The binder, a nanobody, covers a surface of an ABM domain-containing protein where β-strands lie beside helices, and where nonpolar side chains are bordered by arginine and lysine.

Target sequence: MTITVNILYQGEGEKAHLFADEMVSSGLVYKIRQQSGNLRYEYFVPLDNQQAILLIDEWENQEAIDIHHKSPMMTKIAELREKYQLRLKVTRYQQID

Starting nanobody: AVQLQASGGGFVQPGGSLRLSCAASGFDSDDYETGWFRQAPGKEREFVSAIFEYDGITYYADSVKGRFTISRDNSKNTVYLQMNSLRAEDTATYYCARDNKDVFGRIRDLKSWGVWGQGTQVTVSS

Structure prediction before any mutation:
């Protein structure tokens, strides 16, 4: 069962957008998309909350998520989250067919 | 409703260790940050450490970095704070808290935390 995760990043001023820019420019987004079981990893700007960045990531199953969370990429992600002083709201969804 | 129970406080000599526990009850399907704060007599409550449930990313105040370790036990919905190399200035009442999803404040700000446990006393004295 695929799992879709909505992660809303929020910070002061432009910090969430700068975080997303650095995630892309550092090549982390590309590496994440190459991980086994990743089906989607994409950033959006919410129209009604333009300071925030929404990440939609989709994984084949929970095991793929767990492997991602144990990977060395998480060290850099943690550094960037602290650098930009971000808060997160996470909601998980399961596909209905 | 989620309720938090902090435990594991006690009396210890300088250089000693303690492990605090924060047990959550009242089931909630959302991923939350769980944090530790402390308050010494006559001082403001201050941030110590936090862990995000979803990905396990941790945060530490500079004053405890390298000495304290926050962790989570997935099987018991419990967050731990392992405190090593304790010093007299670590003496305080320690509180655990769950983030307030309605407020996008800094992790170190008290307003960012909406559910608080009762405190547990840690006393470090020679």
């Amino acid at each position: 069962m695929t799992i879709t995760v909505n992660i809303l990043y929020q910070g002061e001023g432009e910090k969430a957008h700068l975080f997303a820019d650095e995630m892309v420019s550092s090549g982390l987004v590309y590496k994440i998309r190459q991980q086994s079981g990743n089906l989607r990893y994409e950033y959006f700007v919410p129209l009604d909350n333009q300071q925030a960045i929404l990440l939609i990531d989709e994984w084949e199953n929970q095991e793929a998520i767990d492997i991602h969370h144990k990977s060395p990429m998480m060290t850099k992600i943690a550094e960037l989250r602290e650098k930009y002083q971000l808060r997160l709201k996470v909601t998980r969804y399961q596909q209905i067919d | 409703a989620v309720q938090l129970q902090a435990s594991g406080g006690g009396f210890v000599q300088p250089g000693g260790s303690l492990r605090l526990s924060c047990a959550a009850s009242g089931f909630d399907s959302d991923d939350y940050e769980t944090g530790w704060f402390r308050q010494a007599p006559g001082k403001e409550r201050e941030f110590v450490s936090a862990i995000f449930e979803y990905d396990g990313i941790t945060y530490y105040a500079d004053s405890v970095k390298g000495r304290f370790t926050i962790s989570r036990d997935n099987s018991k919905n419990t967050v731990y704070l392992q405190m090593n190399s304790l010093r007299a200035e670590d003496t305080a009442t320690y509180y655990c808290a769950r983030d307030n999803k309605d407020v996008f404040g800094r992790i170190r700000d008290l307003k960012s935390w909406g559910v608080w446990g009762q405190g547990t006393q840690v006393t470090v004295s020679s």

All structures and all shifts in binding described here are computed, and none has been checked by experiment. Residues are numbered sequentially along each chain, without an antibody numbering scheme. Each mutant is built on the running best, initially the starting nanobody, and compared with it.

The first mutant is Y54A/I57T/F104I. In CDR2, Tyr54 lies against target Val5, His69, Val90 and Arg92, and Ile57 against target Met74, Ala78 and Arg81. In CDR3, Phe104 touches target Gln10 and Lys89. The mutant is predicted to bind far worse. It has no reliable bound position, plausibly because all three changes remove nonpolar surface.

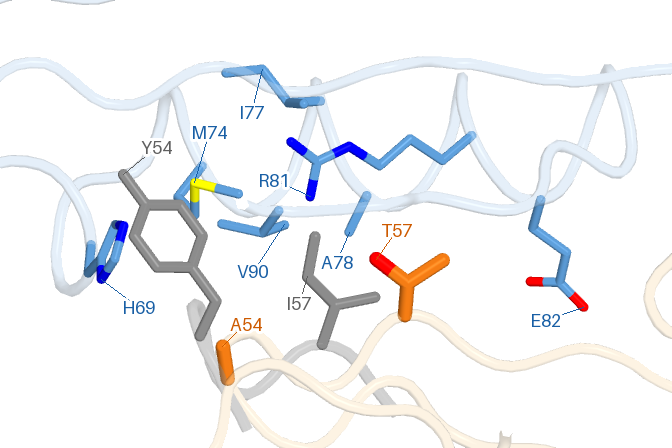
Y54A and I57T, with old side chains gray, new ones orange, and target residues including His69, Met74 and Val90 blue. Throughout, dashed lines are the polar contacts of just the one model drawn; the text follows the consensus of the predictions, so the two can differ.

I57Q/D102Q/G105Q places three glutamines in the binder. Ile57 rests on a target helix, Asp102 grazes target Lys89, and the Gly105 backbone hydrogen-bonds to target Arg87. The modelled interaction gets much weaker, and no dependable complex emerges. A polar group at 57 or lost flexibility at 105 could be responsible.

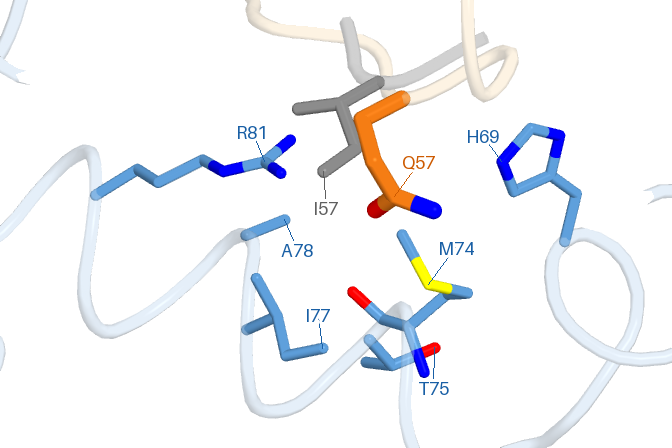
I57Q beside target Met74, Ala78 and Arg81.

Y54Q/K101E replaces Tyr54, whose ring spans target strands and helix, and Lys101, whose backbone bonds to target Lys89. By the model, this mutant is far less likely to bind. Its placement is uncertain. Glutamine probably cannot reproduce the ring's broad packing, although the charge reversal may also contribute.

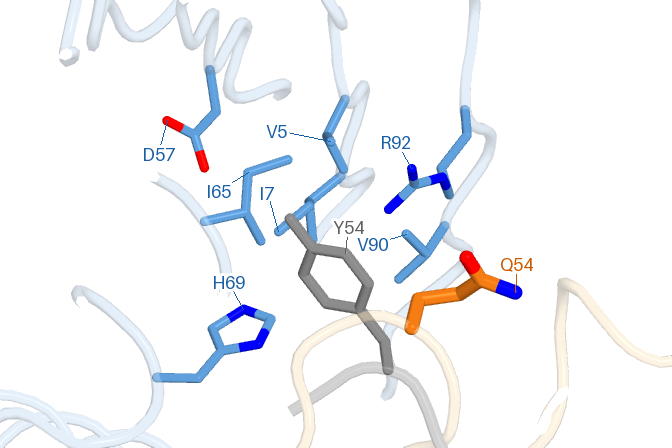
Y54Q among target Val5, His69, Val90 and Arg92.

V103W/F104E alters two CDR3 neighbours: Val103 brushes target Arg87, while Phe104 leans on target Gln10 and Lys89. The pair is predicted to be neutral and is not kept. Trp103 packs against target Leu8 and Lys89, whereas Glu104 finds no lasting partner, so one aromatic contact may be compensating for the loss of another.

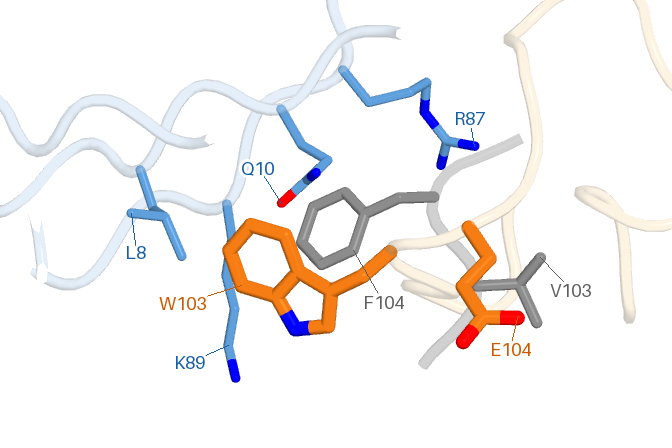
V103W and F104E near target Leu8, Gln10, Arg87 and Lys89.

In D55T/F104W, the Phe104 ring beside target Gln10 and Lys89 is enlarged. The other change replaces Asp55, which touches target His69 and Met74 and forms a salt bridge with target Arg81. Predicted binding is much worse, with no well-defined complex. Threonine cannot supply the charge that pairs with the arginine, a likely cost, though the two changes are not separated.

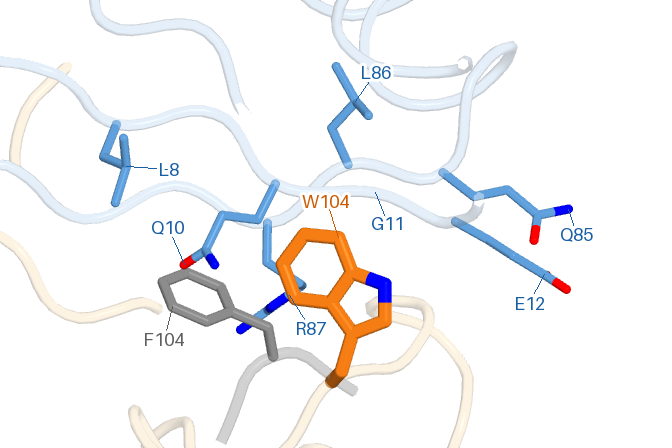
F104W with target Gln10, Gly11, Glu12 and Arg87.

F52W/Y54R/I57E is confined to CDR2, where Phe52 covers target Leu88 and Val90, Tyr54 reaches target Val5 and Arg92, and Ile57 meets target Met74 and Ala78. The combination is predicted to be strongly deleterious. No trustworthy contacts can be read, but placing two charged side chains against largely nonpolar surface is probably unfavorable.

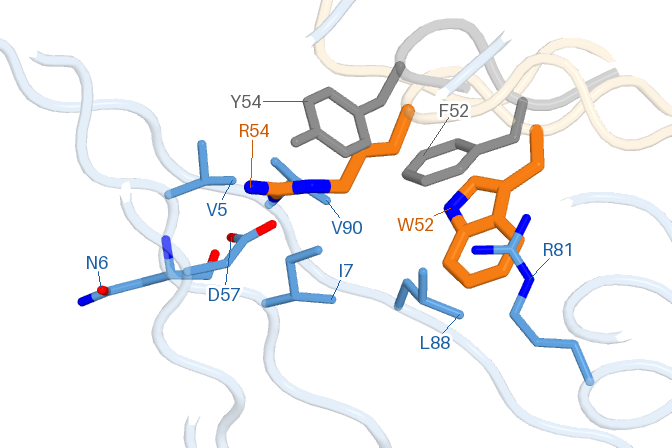
F52W and Y54R, with the mutant laid onto the earlier pose, near target Val5, Leu88 and Val90.

D31F/D99I/F104H changes Asp31 in CDR1 and Asp99 in CDR3, which form salt bridges with target Arg92 and Arg87 respectively, along with Phe104 beside target Gln10 and Lys89. The modelled interaction is about as strong as before, and the running best stays. Phe31 now packs against target Val90 and Arg92, Ile99 against target Arg87, and His104 against target Gln10. New packing may roughly repay the lost charge pairs.

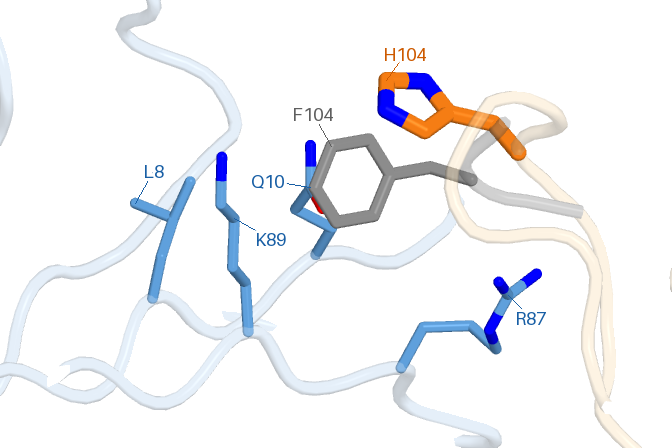
F104H alongside target Gln10, Arg87 and Lys89.

F104Q/G105Q/S112D affects the ring next to target Gln10 and Lys89 and two hydrogen-bond partners of target Arg87, the Gly105 backbone and Ser112. This mutant is less likely to bind, by the model, and its position is unresolved. Any attraction between Asp112 and the arginine appears insufficient to offset the costs of altering the loop.

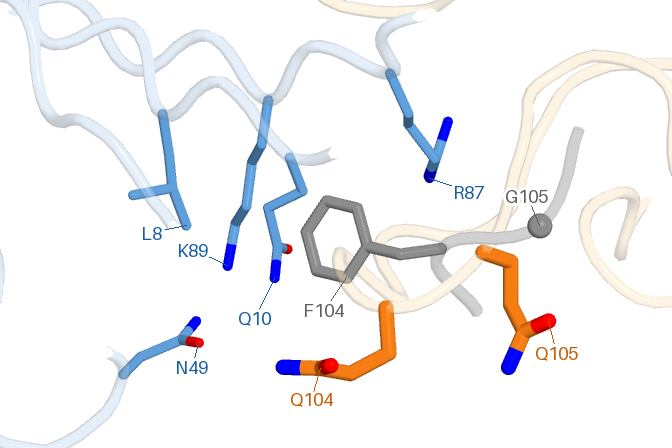
F104Q and G105Q near target Gln10, Arg87 and Lys89.

F52D/I57T/F104Y makes three binder residues more polar: Phe52 on target Leu88 and Val90, Ile57 on the target helix, and Phe104 on target Gln10 and Lys89. It is predicted to bind worse. The model settles on no convincing arrangement, perhaps because aspartate and threonine cover nonpolar patches poorly.

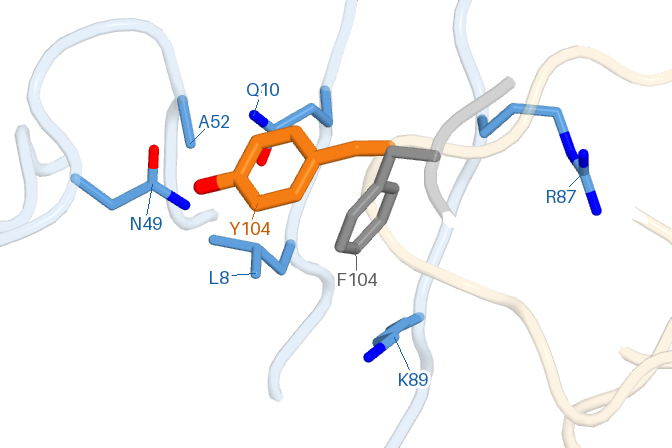
F104Y, with the mutant superposed on the earlier pose, near target Gln10, Arg87 and Lys89.

D31Y/D99E/F104W revisits the aspartates paired with target Arg92 and Arg87 and the ring touching target Gln10 and Lys89. The modelled interaction gets much stronger, and this mutant becomes the running best. Tyr31 lies against target Val90 and Arg92, Glu99 retains the salt bridge to target Arg87, and Trp104 spreads over target Gln10, Gly11, Glu12 and Arg87. Unlike D31F/D99I/F104H, this set adds an aromatic ring at 31 while keeping the charge at 99. That may explain the difference, but no single change can be credited.

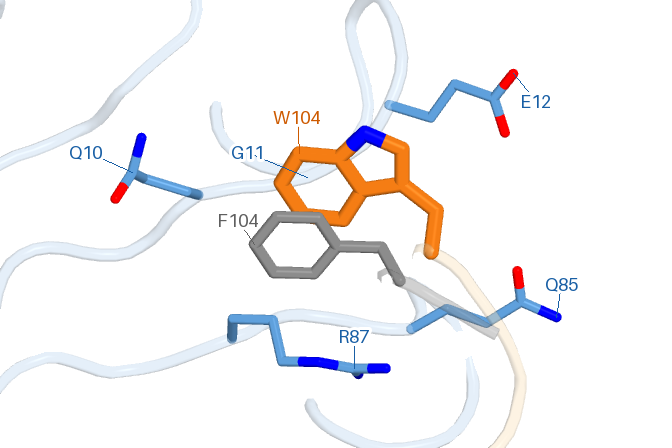
F104W, with the old binder laid onto the new pose, beside target Gln10, Gly11, Glu12 and Arg87.

On this background comes S29F/G105Y/R106P. Ser29 has no stable contact, the Gly105 backbone bonds to target Arg87, and Arg106 now rests on target Gln85. The set is predicted to be deleterious. Tyr105 keeps the backbone bond, but neither Phe29 nor Pro106 engages the target, and binder Tyr31 leaves target Val90. Although Tyr54 gains contacts, the added rings seem to shift the fit without packing usefully themselves.

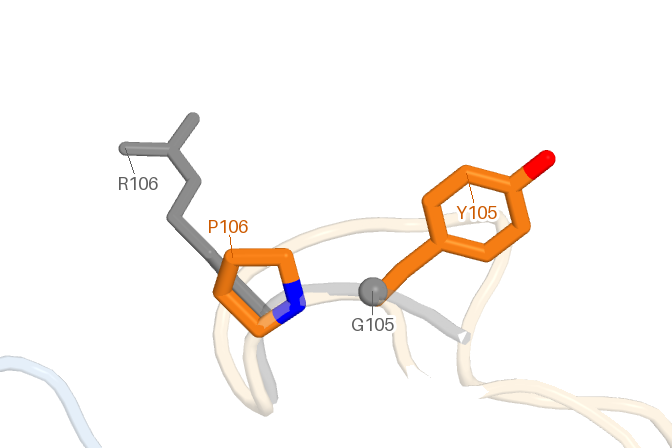
G105Y and R106P, with the old binder laid onto the new pose and no target residue close enough to draw.

D28T/S29F/F52Y changes two CDR1 residues without steady partners, plus Phe52, which here touches target Arg81, Leu88 and Val90. The modelled interaction gets weaker. Tyr52 hydrogen-bonds to the backbone of target Leu88 but packs only against that residue. Binder Glu53 gains a salt bridge to target Arg92, while binder Tyr31 and Tyr59 lose packing. Accommodating the hydroxyl may displace the binder.

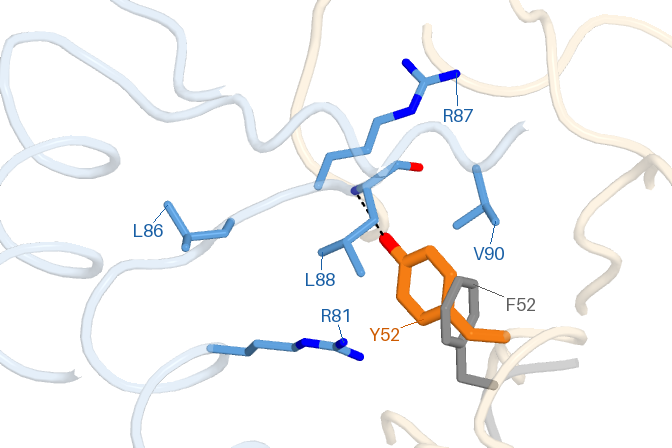
F52Y beside target Arg81, Leu88 and Val90.

Y31V/K101Y replaces Tyr31, on target Val90 and Arg92, and Lys101, which now lies along target Arg87 and bonds to the backbone of target Leu88. The mutant is predicted to bind worse. Val31 keeps both packing partners, Tyr101 moves to target Lys89, and each bonds to the backbone of target Val90. These bonds apparently do not make up for the smaller surface at 31 or the lysine's former contacts.

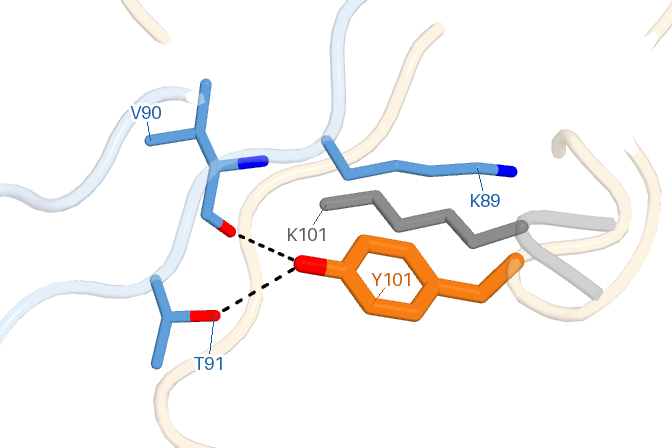
K101Y, with the old binder superposed on the new pose, near target Lys89, Val90 and Thr91.

S29F/G105Y changes the unengaged Ser29 and the glycine bonded to target Arg87, leaving binder Arg106 in place. By the model, binding is far less likely, and no reliable complex forms. The same pair costs less when R106P accompanies it, suggesting that proline helps the loop tolerate tyrosine at 105.

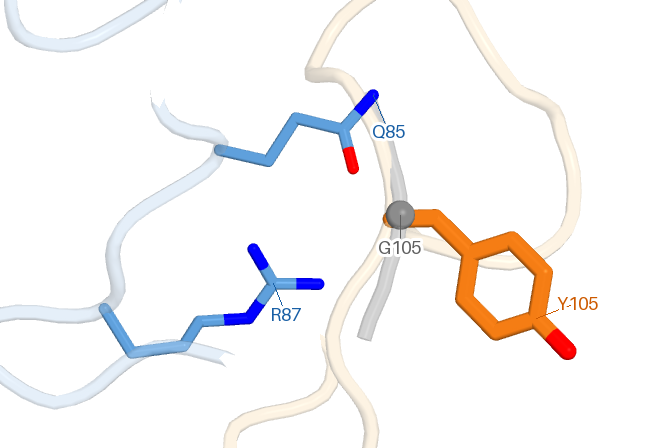
G105Y, with the mutant laid onto the earlier pose, near target Gln85 and Arg87.

N100W/V103S alters two CDR3 residues whose backbones hydrogen-bond to target Arg87 in the running best. The changes are predicted to be deleterious. Trp100 makes no lasting contact and Ser103 only skims the arginine. Binder Glu33 gains a salt bridge to it, but both backbone bonds are gone, so the original side chains may help hold the loop in shape.

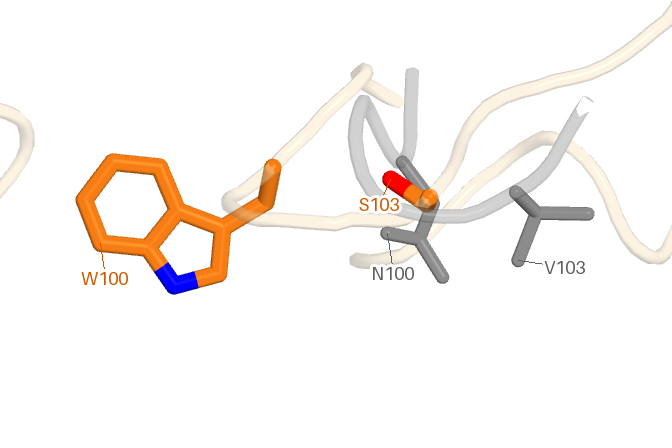
N100W and V103S, with the old binder laid onto the new pose and no target residue within drawing range.

W104H/R108N replaces Trp104, which covers target Gln10, Gly11, Glu12 and Arg87, and Arg108, which forms a salt bridge with target Glu82. The mutant is predicted to bind better and becomes the running best. His104 keeps the same partners, while Asn108 has no steady contact. Binder Ile107 now packs against target Glu82 and bonds to it through its backbone, and binder Gly105 loses its bond to target Arg87. The loop may sit more comfortably against the helix, through either change or both.

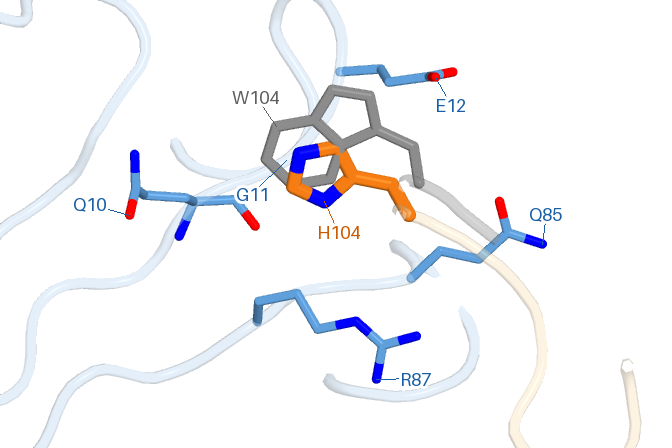
W104H among target Gln10, Gly11, Glu12 and Arg87.

In D30F/K101D/H104S, the original Asp30 forms a salt bridge with target Lys89 and bonds to the backbone of target Val90. Lys101 contacts target Arg87 and Leu88, and His104 covers the target patch around Gly11. The modelled interaction gets far weaker. Phe30 packs against target Lys89 and Thr91, the Asp101 backbone bonds to that lysine, and Ser104 scarcely reaches target Arg87. Binder Asn100 and Val103 also lose their bonds to that arginine, suggesting a wider loosening of CDR3.

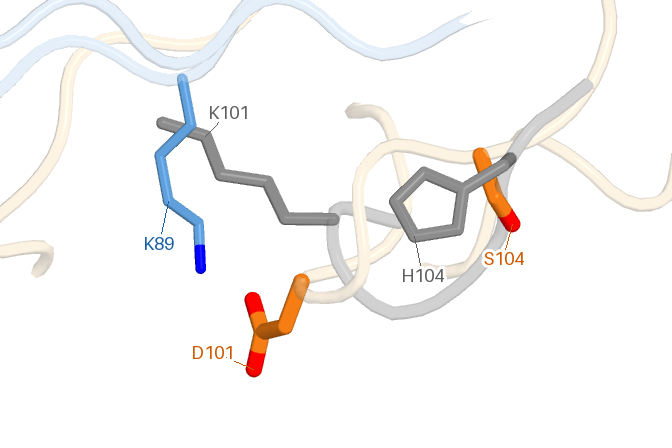
K101D and H104S, with the old binder laid onto the new pose, near target Lys89.

Y31M/D55P/I107L involves all three CDRs: Tyr31 on target Val90 and Arg92, Asp55 paired with target Arg81, and Ile107 on target Glu82. The mutant is predicted to bind much worse and cannot be placed with confidence. Losing the charge at 55 would fit the result for D55T/F104W, although proline's rigidity or either other change could matter.

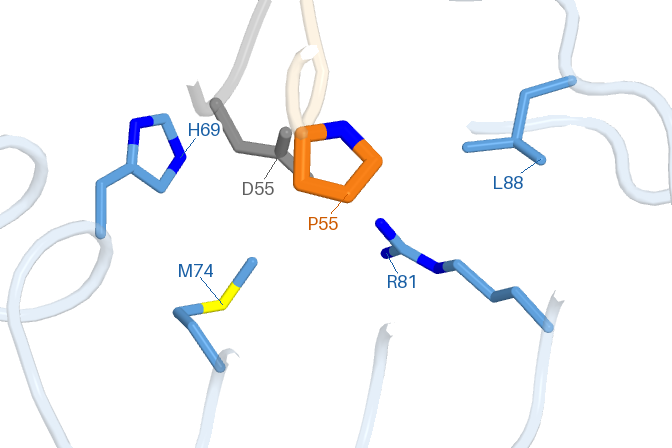
D55P near target His69, Met74, Arg81 and Leu88.

The best design overall carries D31Y/D99E/F104H/R108N. It is predicted to bind far better than the starting nanobody, and its interface is modelled with confidence.

Final nanobody: AVQLQASGGGFVQPGGSLRLSCAASGFDSDYYETGWFRQAPGKEREFVSAIFEYDGITYYADSVKGRFTISRDNSKNTVYLQMNSLRAEDTATYYCARENKDVHGRINDLKSWGVWGQGTQVTVSS

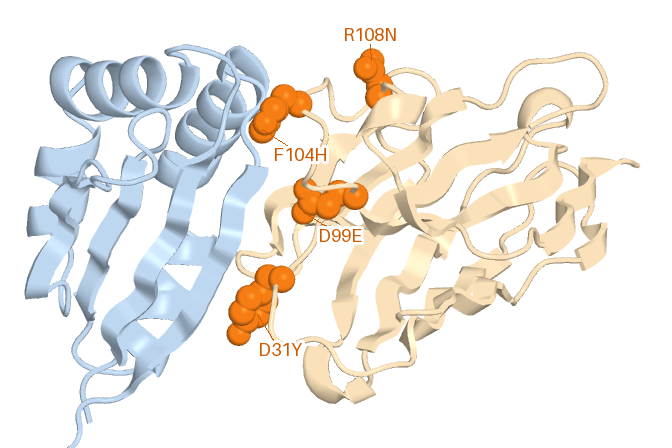
The whole final complex, with the target pale blue, the binder pale orange, and side chains that differ from the start as orange spheres.

The predictions favor a binder that covers this target's nonpolar surface and meets the surrounding positive charges with acids. In CDR2, that means aromatic Phe52 and Tyr54 over target Leu88, Val90 and Val5, and aliphatic Ile57 against target Met74 and Ala78. In CDR1, Tyr31 extends the packing over target Val90 and Arg92. Binder Asp30, Asp55 and Glu99 pair with target Lys89, Arg81 and Arg87, respectively.

The favored CDR3 surrounds target Arg87 with Lys101, Ser112 and the backbones of residues 100 and 103, places histidine or tryptophan at 104 against target Gln10 to Glu12, and brings Ile107 against target Glu82. The predictions argue against small or strongly polar replacements at binder positions 52, 54 and 57, removal of the acid at 55, replacement of Lys101, and added bulk at 100 or 105. Because these changes occur in combinations, each positional preference remains an inference.